Antibody Fv mutants against a bacterial polymerase nucleotidyl transferase domain-containing protein

Target sequence: MPAIESIVAALHPQKIILFGSYACGNPTPDSDVDLLIIMETTDPPTERFMKVARLLRPRLFPVDIVVYTPQEIEEALKHNNAFIREICTRGITLYERS

Starting Fv, numbered sequentially along each chain: VH: QVQLKESGPGLVAPSQSLSITCTVSGFSRSVRLINWVRQPPGKGLEWLGMILRTGNTSYNSALKSRLSISKDNSKSQVFLKMNSLHTDDTARYYCARQTTLGFLYWGQGTTLTVSS VL: DIQMTQSPASLSASVGETVTITCRASGNIEDDLAWYQQKQGKSPQLLVYYADNLLDGVPSRFSGSGSGTQYSLKINSLQPEDFGSYYCQHTYALPPTFGGGTKLEIK

Computed backbone of the complex, before any changes:
Amino acid sequence: MPAIESIVAALHPQKIILFGSYACGNPTPDSDVDLLIIMETTDPPTERFMKVARLLRPRLFPVDIVVYTPQEIEEALKHNNAFIREICTRGITLYERS
Amino acid sequence: QVQLKESGPGLVAPSQSLSITCTVSGFSRSVRLINWVRQPPGKGLEWLGMILRTGNTSYNSALKSRLSISKDNSKSQVFLKMNSLHTDDTARYYCARQTTLGFLYWGQGTTLTVSS
Amino acid sequence: DIQMTQSPASLSASVGETVTITCRASGNIEDDLAWYQQKQGKSPQLLVYYADNLLDGVPSRFSGSGSGTQYSLKINSLQPEDFGSYYCQHTYALPPTFGGGTKLEIK
Repeated sequence: MPAIESIVAALHPQKIILFGSYACGNPTPDSDVDLLIIMETTDPPTERFMKVARLLRPRLFPVDIVVYTPQEIEEALKHNNAFIREICTRGITLYERS
Repeated sequence: QVQLKESGPGLVAPSQSLSITCTVSGFSRSVRLINWVRQPPGKGLEWLGMILRTGNTSYNSALKSRLSISKDNSKSQVFLKMNSLHTDDTARYYCARQTTLGFLYWGQGTTLTVSS
Repeated sequence: DIQMTQSPASLSASVGETVTITCRASGNIEDDLAWYQQKQGKSPQLLVYYADNLLDGVPSRFSGSGSGTQYSLKINSLQPEDFGSYYCQHTYALPPTFGGGTKLEIK
């Protein structure tokens, strides 16, 4: 996928995970693609969406992006965050740094 | 289909507080990135603030001291609270879901009138 | 904060004419510019994203252009359903501000 290669080249993420209806095989024409991007960043959570969204060009369809640092993922899993746990166990890994 | 619907009190006196609810179609999973936008009668669109899927918020700096945005994922609802209402807060209030394409999905809006 | 200056504030045109609405950002927004249409009594609807990408289902008579700080929405061969208000918005940074709007009226 060209979009994934662009994200990897620009952001150097640790992992990209597809989740939601597209990961479950149940998308509709109106479904957004849901991506979790795990990457190092010093940006506040509120600034991450717009910065990552600029790198998904050309944009052919709507995407919902959630950005966590590796440390934030570890903390969420430690506290049994149901949202993150489901993504990490039932999501489809599109990219993982080797 | 993706749908958003705002509901609120309609008429409120000055100095009182307001809570408007945005109900998002779907299940009790985490509510996606929602923005609040208002439009005074005959005027343009003003961004008020947002709440991320993660729960983090950001606000219009001119209104920040009076605004609070929160959500309840189990009810698929987002709440806009505004304190110390003025007649200038009279407007139609919208919730909109942001995607990488922009504010793609909008509710119908709900009208708030602030009048004594 | 990045401010969006939209012009004209009001525009009168006839069916079949071509019109152009402009939007200027106070800083470079790297094409992170959307256009919305708001018909009277309705919610805004996204037309154009990332300056020049037409949302699926929007008629091809609409087109966006521009870069940096200057952007335009062009509507060729106006139809009766095109009259209403138009807003630009940047989503480059917080706050994602809107332009002041352009009311497009039938002449």

All structures and binding effects here were computed, not measured.

The first mutant changed heavy-chain Arg29 to Phe, Ser30 to Thr and Thr100 to Ser. On the target, Arg29 had formed a salt bridge with Glu86, Ser30 had touched Phe83, and Thr100 had hydrogen-bonded to the Val63 backbone while contacting Ala53 and Ile65. Predicted binding was weaker, so the starting design remained the running best. Phe29 traded the salt bridge for packing, and Ser100 kept the hydrogen bonds but left Ala53 and Ile65. Either loss could have contributed.

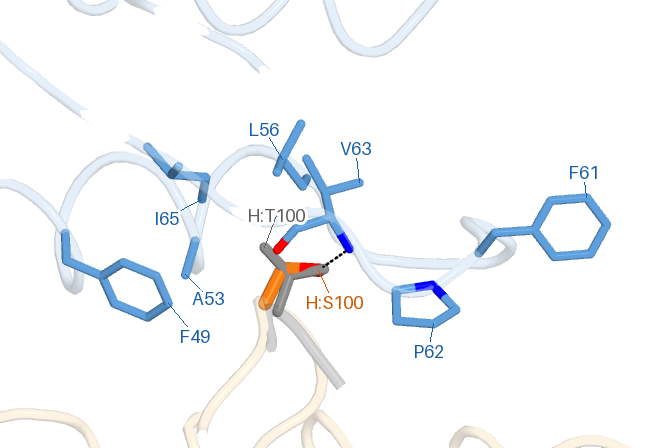
Heavy-chain Thr100 to Ser near target Ala53, Val63 and Ile65, with the old side chain gray, the new one orange and target residues blue. Here and below, any dashes link polar atoms that lie close in one sampled model; a bond that most other predictions lack is treated as absent in the text.

Next came heavy-chain Gln98 to Asn with light-chain Tyr50 to Ala and Thr91 to Arg. Gln98 had rested on target Phe49, Tyr50 had lain against Arg54, Arg57 and Arg59, and Thr91 had grazed the target. Predicted binding fell sharply. Ala50 reached only Arg57, and Arg91 put positive charge near the target's arginines, both plausible costs.

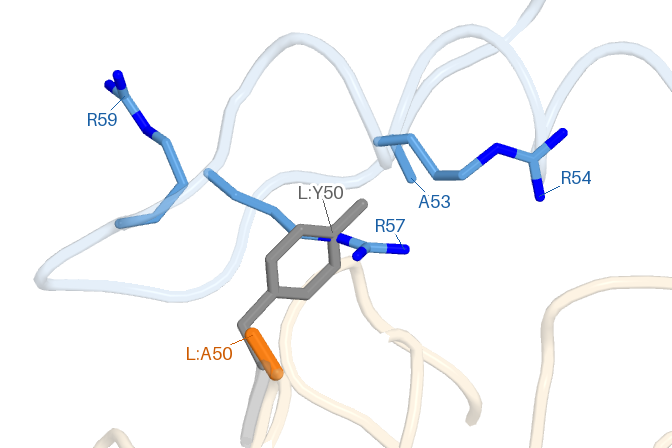
Light-chain Tyr50 to Ala beside target Arg54, Arg57 and Arg59.

Heavy-chain Ser58 to Gly, Gln98 to Leu and Leu101 to Phe altered residues touching target Thr46, Phe49 and the Arg59–Pro62 loop, respectively. The mutant was predicted to bind more weakly. The pose shifted and Phe101 held no stable contact, perhaps because its ring fitted poorly.

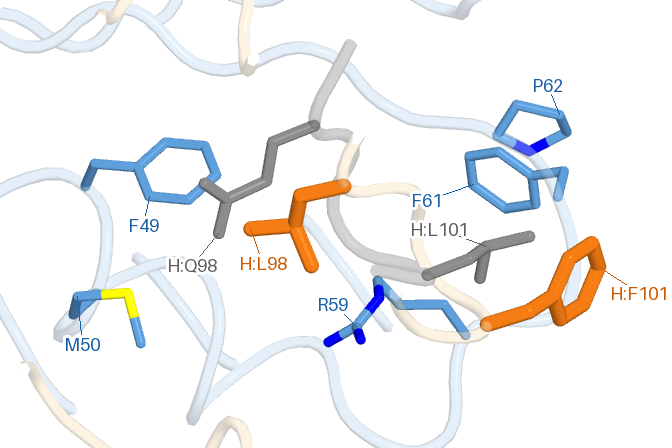
Heavy-chain Leu101 to Phe and Gln98 to Leu with target Phe49, Phe61 and Pro62.

Heavy-chain Arg32 to Tyr was paired with Leu52 to Ser. Arg32 had formed salt bridges with target Asp34 and Asp64, and Leu52 had covered Pro45 and Thr46. Predicted binding weakened. Neutral Tyr32 merely leaned on Asp64 and Ser52 lost its hold, suggesting that charge pairing, nonpolar packing or both mattered.

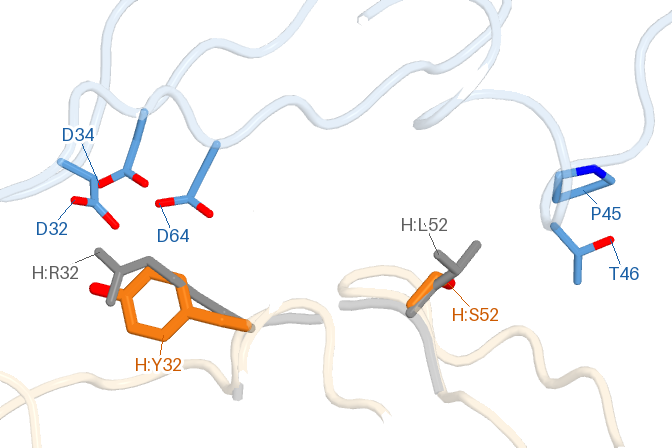
Heavy-chain Arg32 to Tyr and Leu52 to Ser with target Asp34, Asp64, Pro45 and Thr46.

Heavy-chain Arg29 to Phe was then combined with Asn56 to Gly, replacing the partners of target Glu86 and Pro45. Predicted binding was stronger, and this became the running best. Phe29 lay against target Ala82, Phe83 and Glu86, a helical surface that may suit a ring, while Gly56 made little contact. Heavy-chain Arg32 also gained a salt bridge to target Asp32. The gain could not be assigned to either mutation alone.

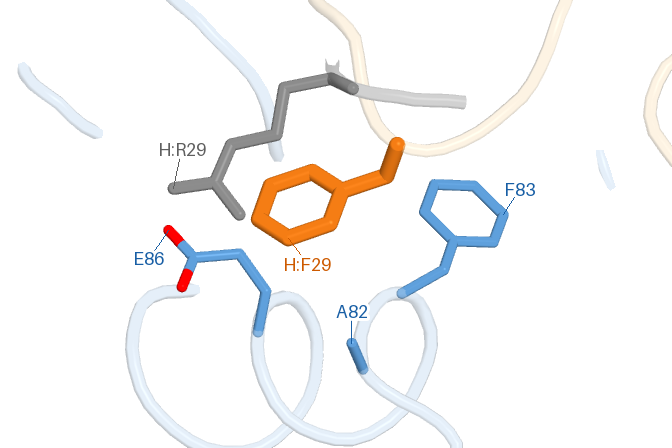
Heavy-chain Arg29 to Phe against target Ala82, Phe83 and Glu86.

The following mutant carried heavy-chain Thr100 to Leu with light-chain Tyr50 to Asp and Thr91 to Val. Thr100 had hydrogen-bonded to the backbone of target Phe61 and Val63, Tyr50 had covered Pro58 and Arg59, and Thr91 had brushed Met50. Binding was predicted to be weaker. Leu100 found hydrophobic contacts but lost the hydrogen bonds, and Asp50 paired with target Arg59 but left Pro58. The new contacts apparently did not repay the losses.

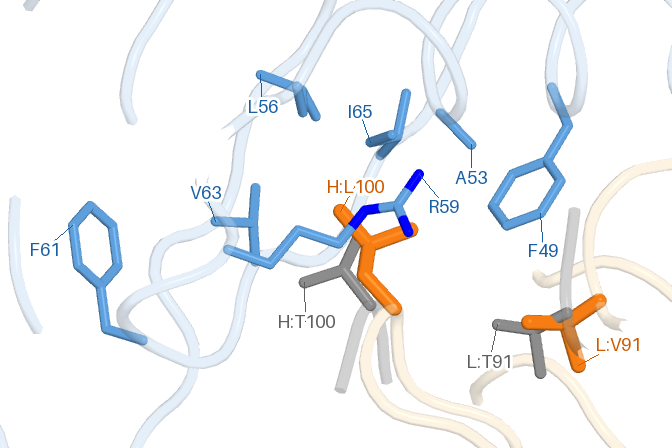
Heavy-chain Thr100 to Leu and light-chain Thr91 to Val with target Phe49, Arg59, Val63 and Ile65.

Heavy-chain Thr99 to Asn, made alone, changed a CDR-H3 residue resting on target Pro62. Predicted binding strengthened, and Asn99 was carried forward. It kept that contact and hydrogen-bonded to target Asp32, so its amide probably supplied a donor within reach of the carboxylate.

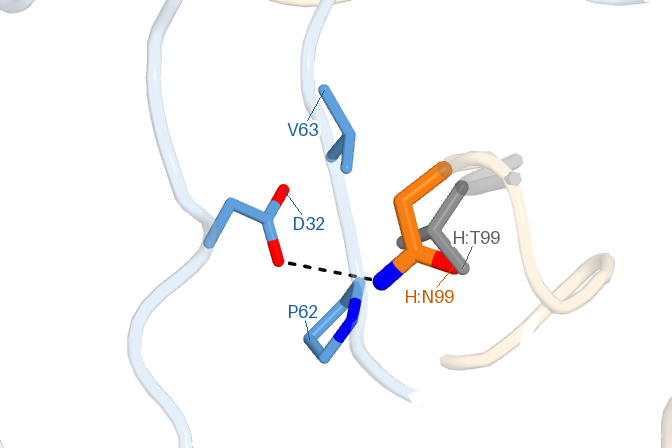
Heavy-chain Thr99 to Asn beside target Asp32 and Pro62.

Heavy-chain Asn99 to Arg and light-chain Tyr50 to Asp then replaced that donor and the ring over target Pro58 and Arg59. The result was weaker predicted binding. Both residues formed salt bridges, Arg99 with target Asp32 and Asp50 with Arg57 and Arg59. However, heavy-chain Thr100 lost its backbone pairing with target Val63 and light-chain Glu30 lost its salt bridge to Arg57, which may have outweighed them.

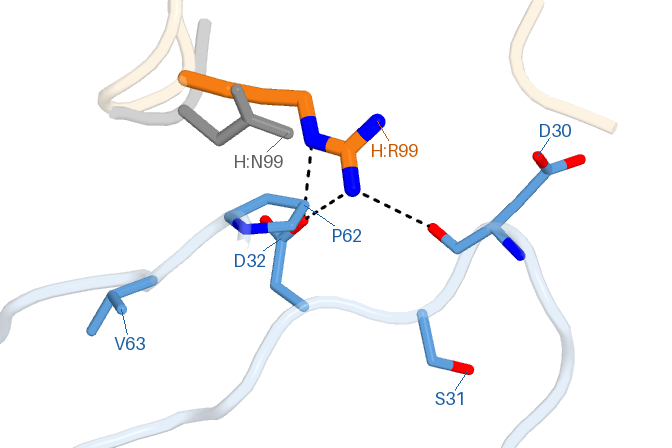
Heavy-chain Asn99 to Arg near target Asp30, Asp32 and Pro62.

Another mutant joined heavy-chain Gly56 to Thr and Arg97 to His with light-chain Tyr92 to Met. Gly56 had skimmed the target, Arg97 had formed a salt bridge with target Asp32, and Tyr92 had packed and hydrogen-bonded against Arg54. Predicted binding was much weaker. His97 retained only a hydrogen bond, and Met92 left target Arg54 for Ala53, so losing polar anchors on both chains was the likely cause.

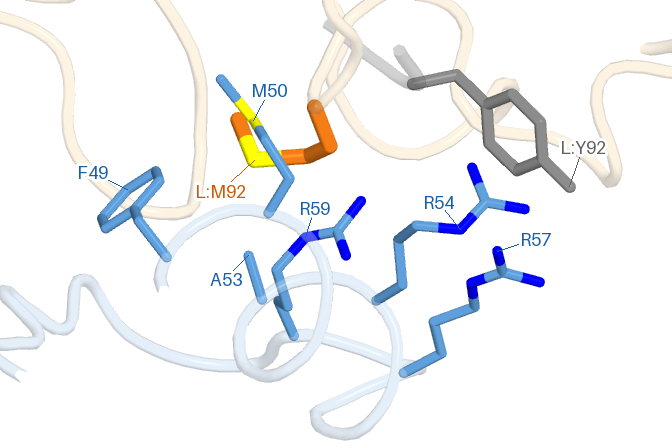
Light-chain Tyr92 to Met near target Ala53 and Arg54.

Heavy-chain Thr100 to Ser was tried with light-chain Thr91 to Asp and Pro96 to Tyr. Thr100 had been bound to target Val63 and touching Ile65, while the light-chain pair had made little contact. Stronger predicted binding made this the running best. Asp91 formed a salt bridge with target Arg59, Ser100 hydrogen-bonded to Arg59, Phe61 and Val63, and Tyr96 only grazed Phe49 and Met50. Since Ser100 had also appeared in a weaker mutant, the new charge pair was an attractive but unproven explanation.

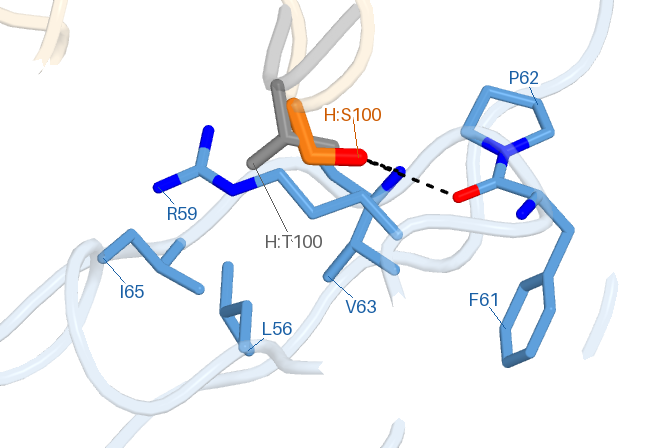
Heavy-chain Thr100 to Ser beside target Arg59, Phe61 and Val63.

Heavy-chain Ser30 to Thr and Arg32 to Lys followed, with light-chain Ala93 to Ser. Ser30 had touched target Phe83, Arg32 had paired with Asp32, Asp34 and Asp64, and Ala93 had been peripheral. Predicted binding was essentially unchanged, and the running best stood. Lys32 kept the salt bridges to target Asp32 and Asp34, probably preserving the important charge pairing.

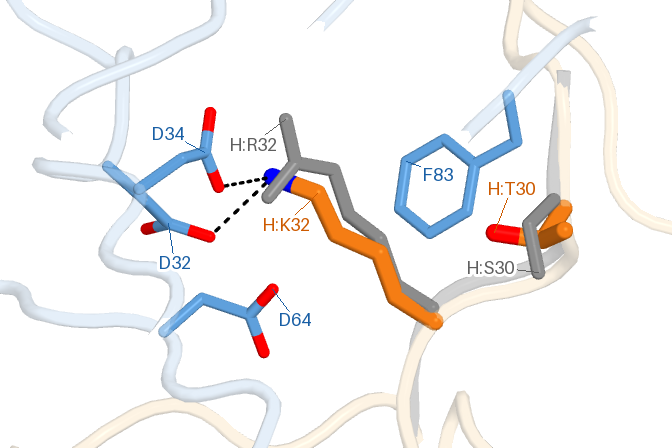
Heavy-chain Arg32 to Lys and Ser30 to Thr with target Asp32, Asp34, Asp64 and Phe83.

Heavy-chain Arg32 to Tyr was revisited with light-chain Asp91 to Glu and Leu94 to Ile. These residues had engaged the target's aspartates, Arg59, and Thr46 and Met50, respectively. Predicted binding declined. Neither Tyr32 nor the longer Glu91 formed a salt bridge, the likeliest cost, and Ile94 no longer reached target Thr46.

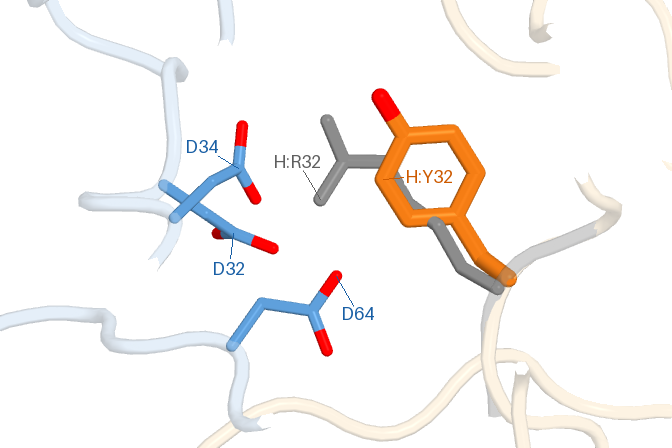
Heavy-chain Arg32 to Tyr facing target Asp32, Asp34 and Asp64.

Heavy-chain Ser58 to Thr enlarged a residue just brushing target Thr46. Predicted binding stayed level, and Ser58 was kept. Thr58 packed on that threonine while light-chain Leu94 lost contact with it, possibly an even exchange.

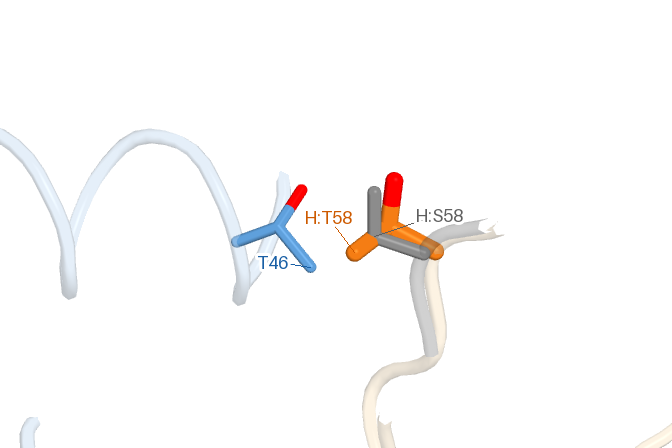
Heavy-chain Ser58 to Thr next to target Thr46.

Heavy-chain Thr54 to Phe replaced a CDR-H2 residue lying on target Val66 and Tyr68. This weakened predicted binding. The ring kept Tyr68 but exchanged Val66 for Pro45, suggesting that it was too bulky to sit against the strand as threonine had.

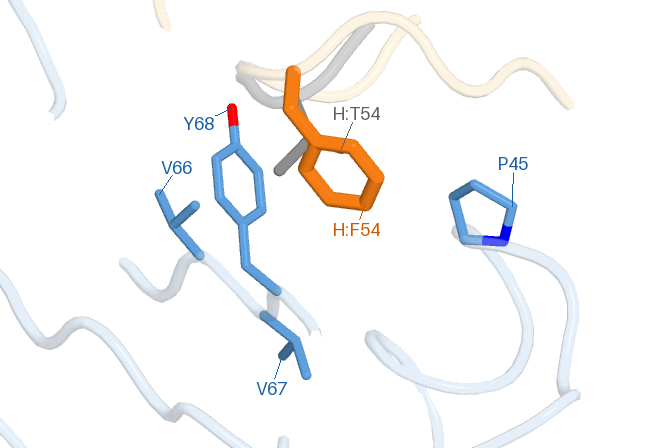
Heavy-chain Thr54 to Phe among target Pro45, Val66 and Tyr68.

Heavy-chain Gly56 to Pro, Leu101 to Phe and Tyr105 to Asp were made together. Gly56 had hardly met the target, Leu101 had rested on target Phe61 and Pro62, and Tyr105 had hydrogen-bonded to the Asp30 backbone. Predicted binding came out weaker. Phe101 spread along the target's Arg59–Pro62 loop, but neighboring CDR-H3 contacts loosened. Asp105 made no lasting contact, perhaps repelled by the nearby target aspartates.

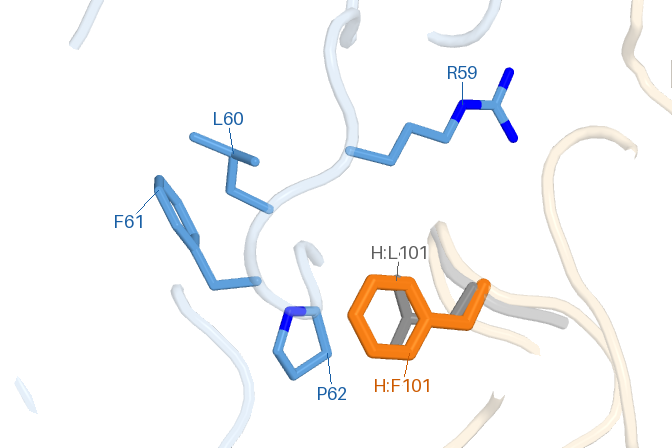
Heavy-chain Leu101 to Phe along target Arg59, Leu60, Phe61 and Pro62.

The overall best carried heavy-chain Arg29 to Phe, Asn56 to Gly, Thr99 to Asn and Thr100 to Ser, plus light-chain Thr91 to Asp and Pro96 to Tyr. Its predicted binding was much stronger than the starting design's, with a confidently modelled interface.

Final sequence: VH: QVQLKESGPGLVAPSQSLSITCTVSGFSFSVRLINWVRQPPGKGLEWLGMILRTGGTSYNSALKSRLSISKDNSKSQVFLKMNSLHTDDTARYYCARQNSLGFLYWGQGTTLTVSS VL: DIQMTQSPASLSASVGETVTITCRASGNIEDDLAWYQQKQGKSPQLLVYYADNLLDGVPSRFSGSGSGTQYSLKINSLQPEDFGSYYCQHDYALPYTFGGGTKLEIK

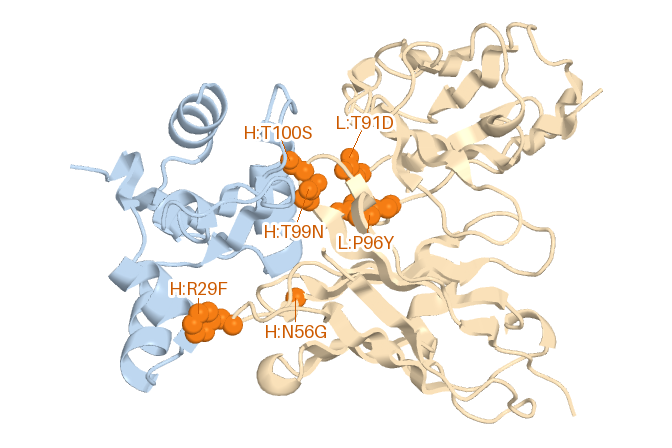
The final complex, with the target pale blue, the binder pale orange and side chains differing from the start as orange spheres.

The predictions favored matching the target's oppositely charged patches. Its Asp32, Asp34 and Asp64 were met by heavy-chain Arg32 (Lys was tolerated), Arg53 and Arg97, plus Asn99, the only gain isolated to one mutation. Its Arg54, Arg57 and Arg59 suited light-chain acids at 30, 32 and 91, with Asp preferred at 91, and tyrosines at 50 and 92. Between the patches, heavy-chain 100 favored a small hydroxyl residue bonded to the target's Val63 backbone. Packing came from heavy-chain Phe29 on target Phe83, Leu52 on Pro45 and Phe49, and Leu101 on Phe61 and Pro62.

Mostly on the evidence of combined mutations, the predictions argued against removing the charge at heavy-chain 32 or 97, placing Phe at heavy-chain 54 or 101, and replacing light-chain Tyr50 or Tyr92, even in exchange for a new salt bridge.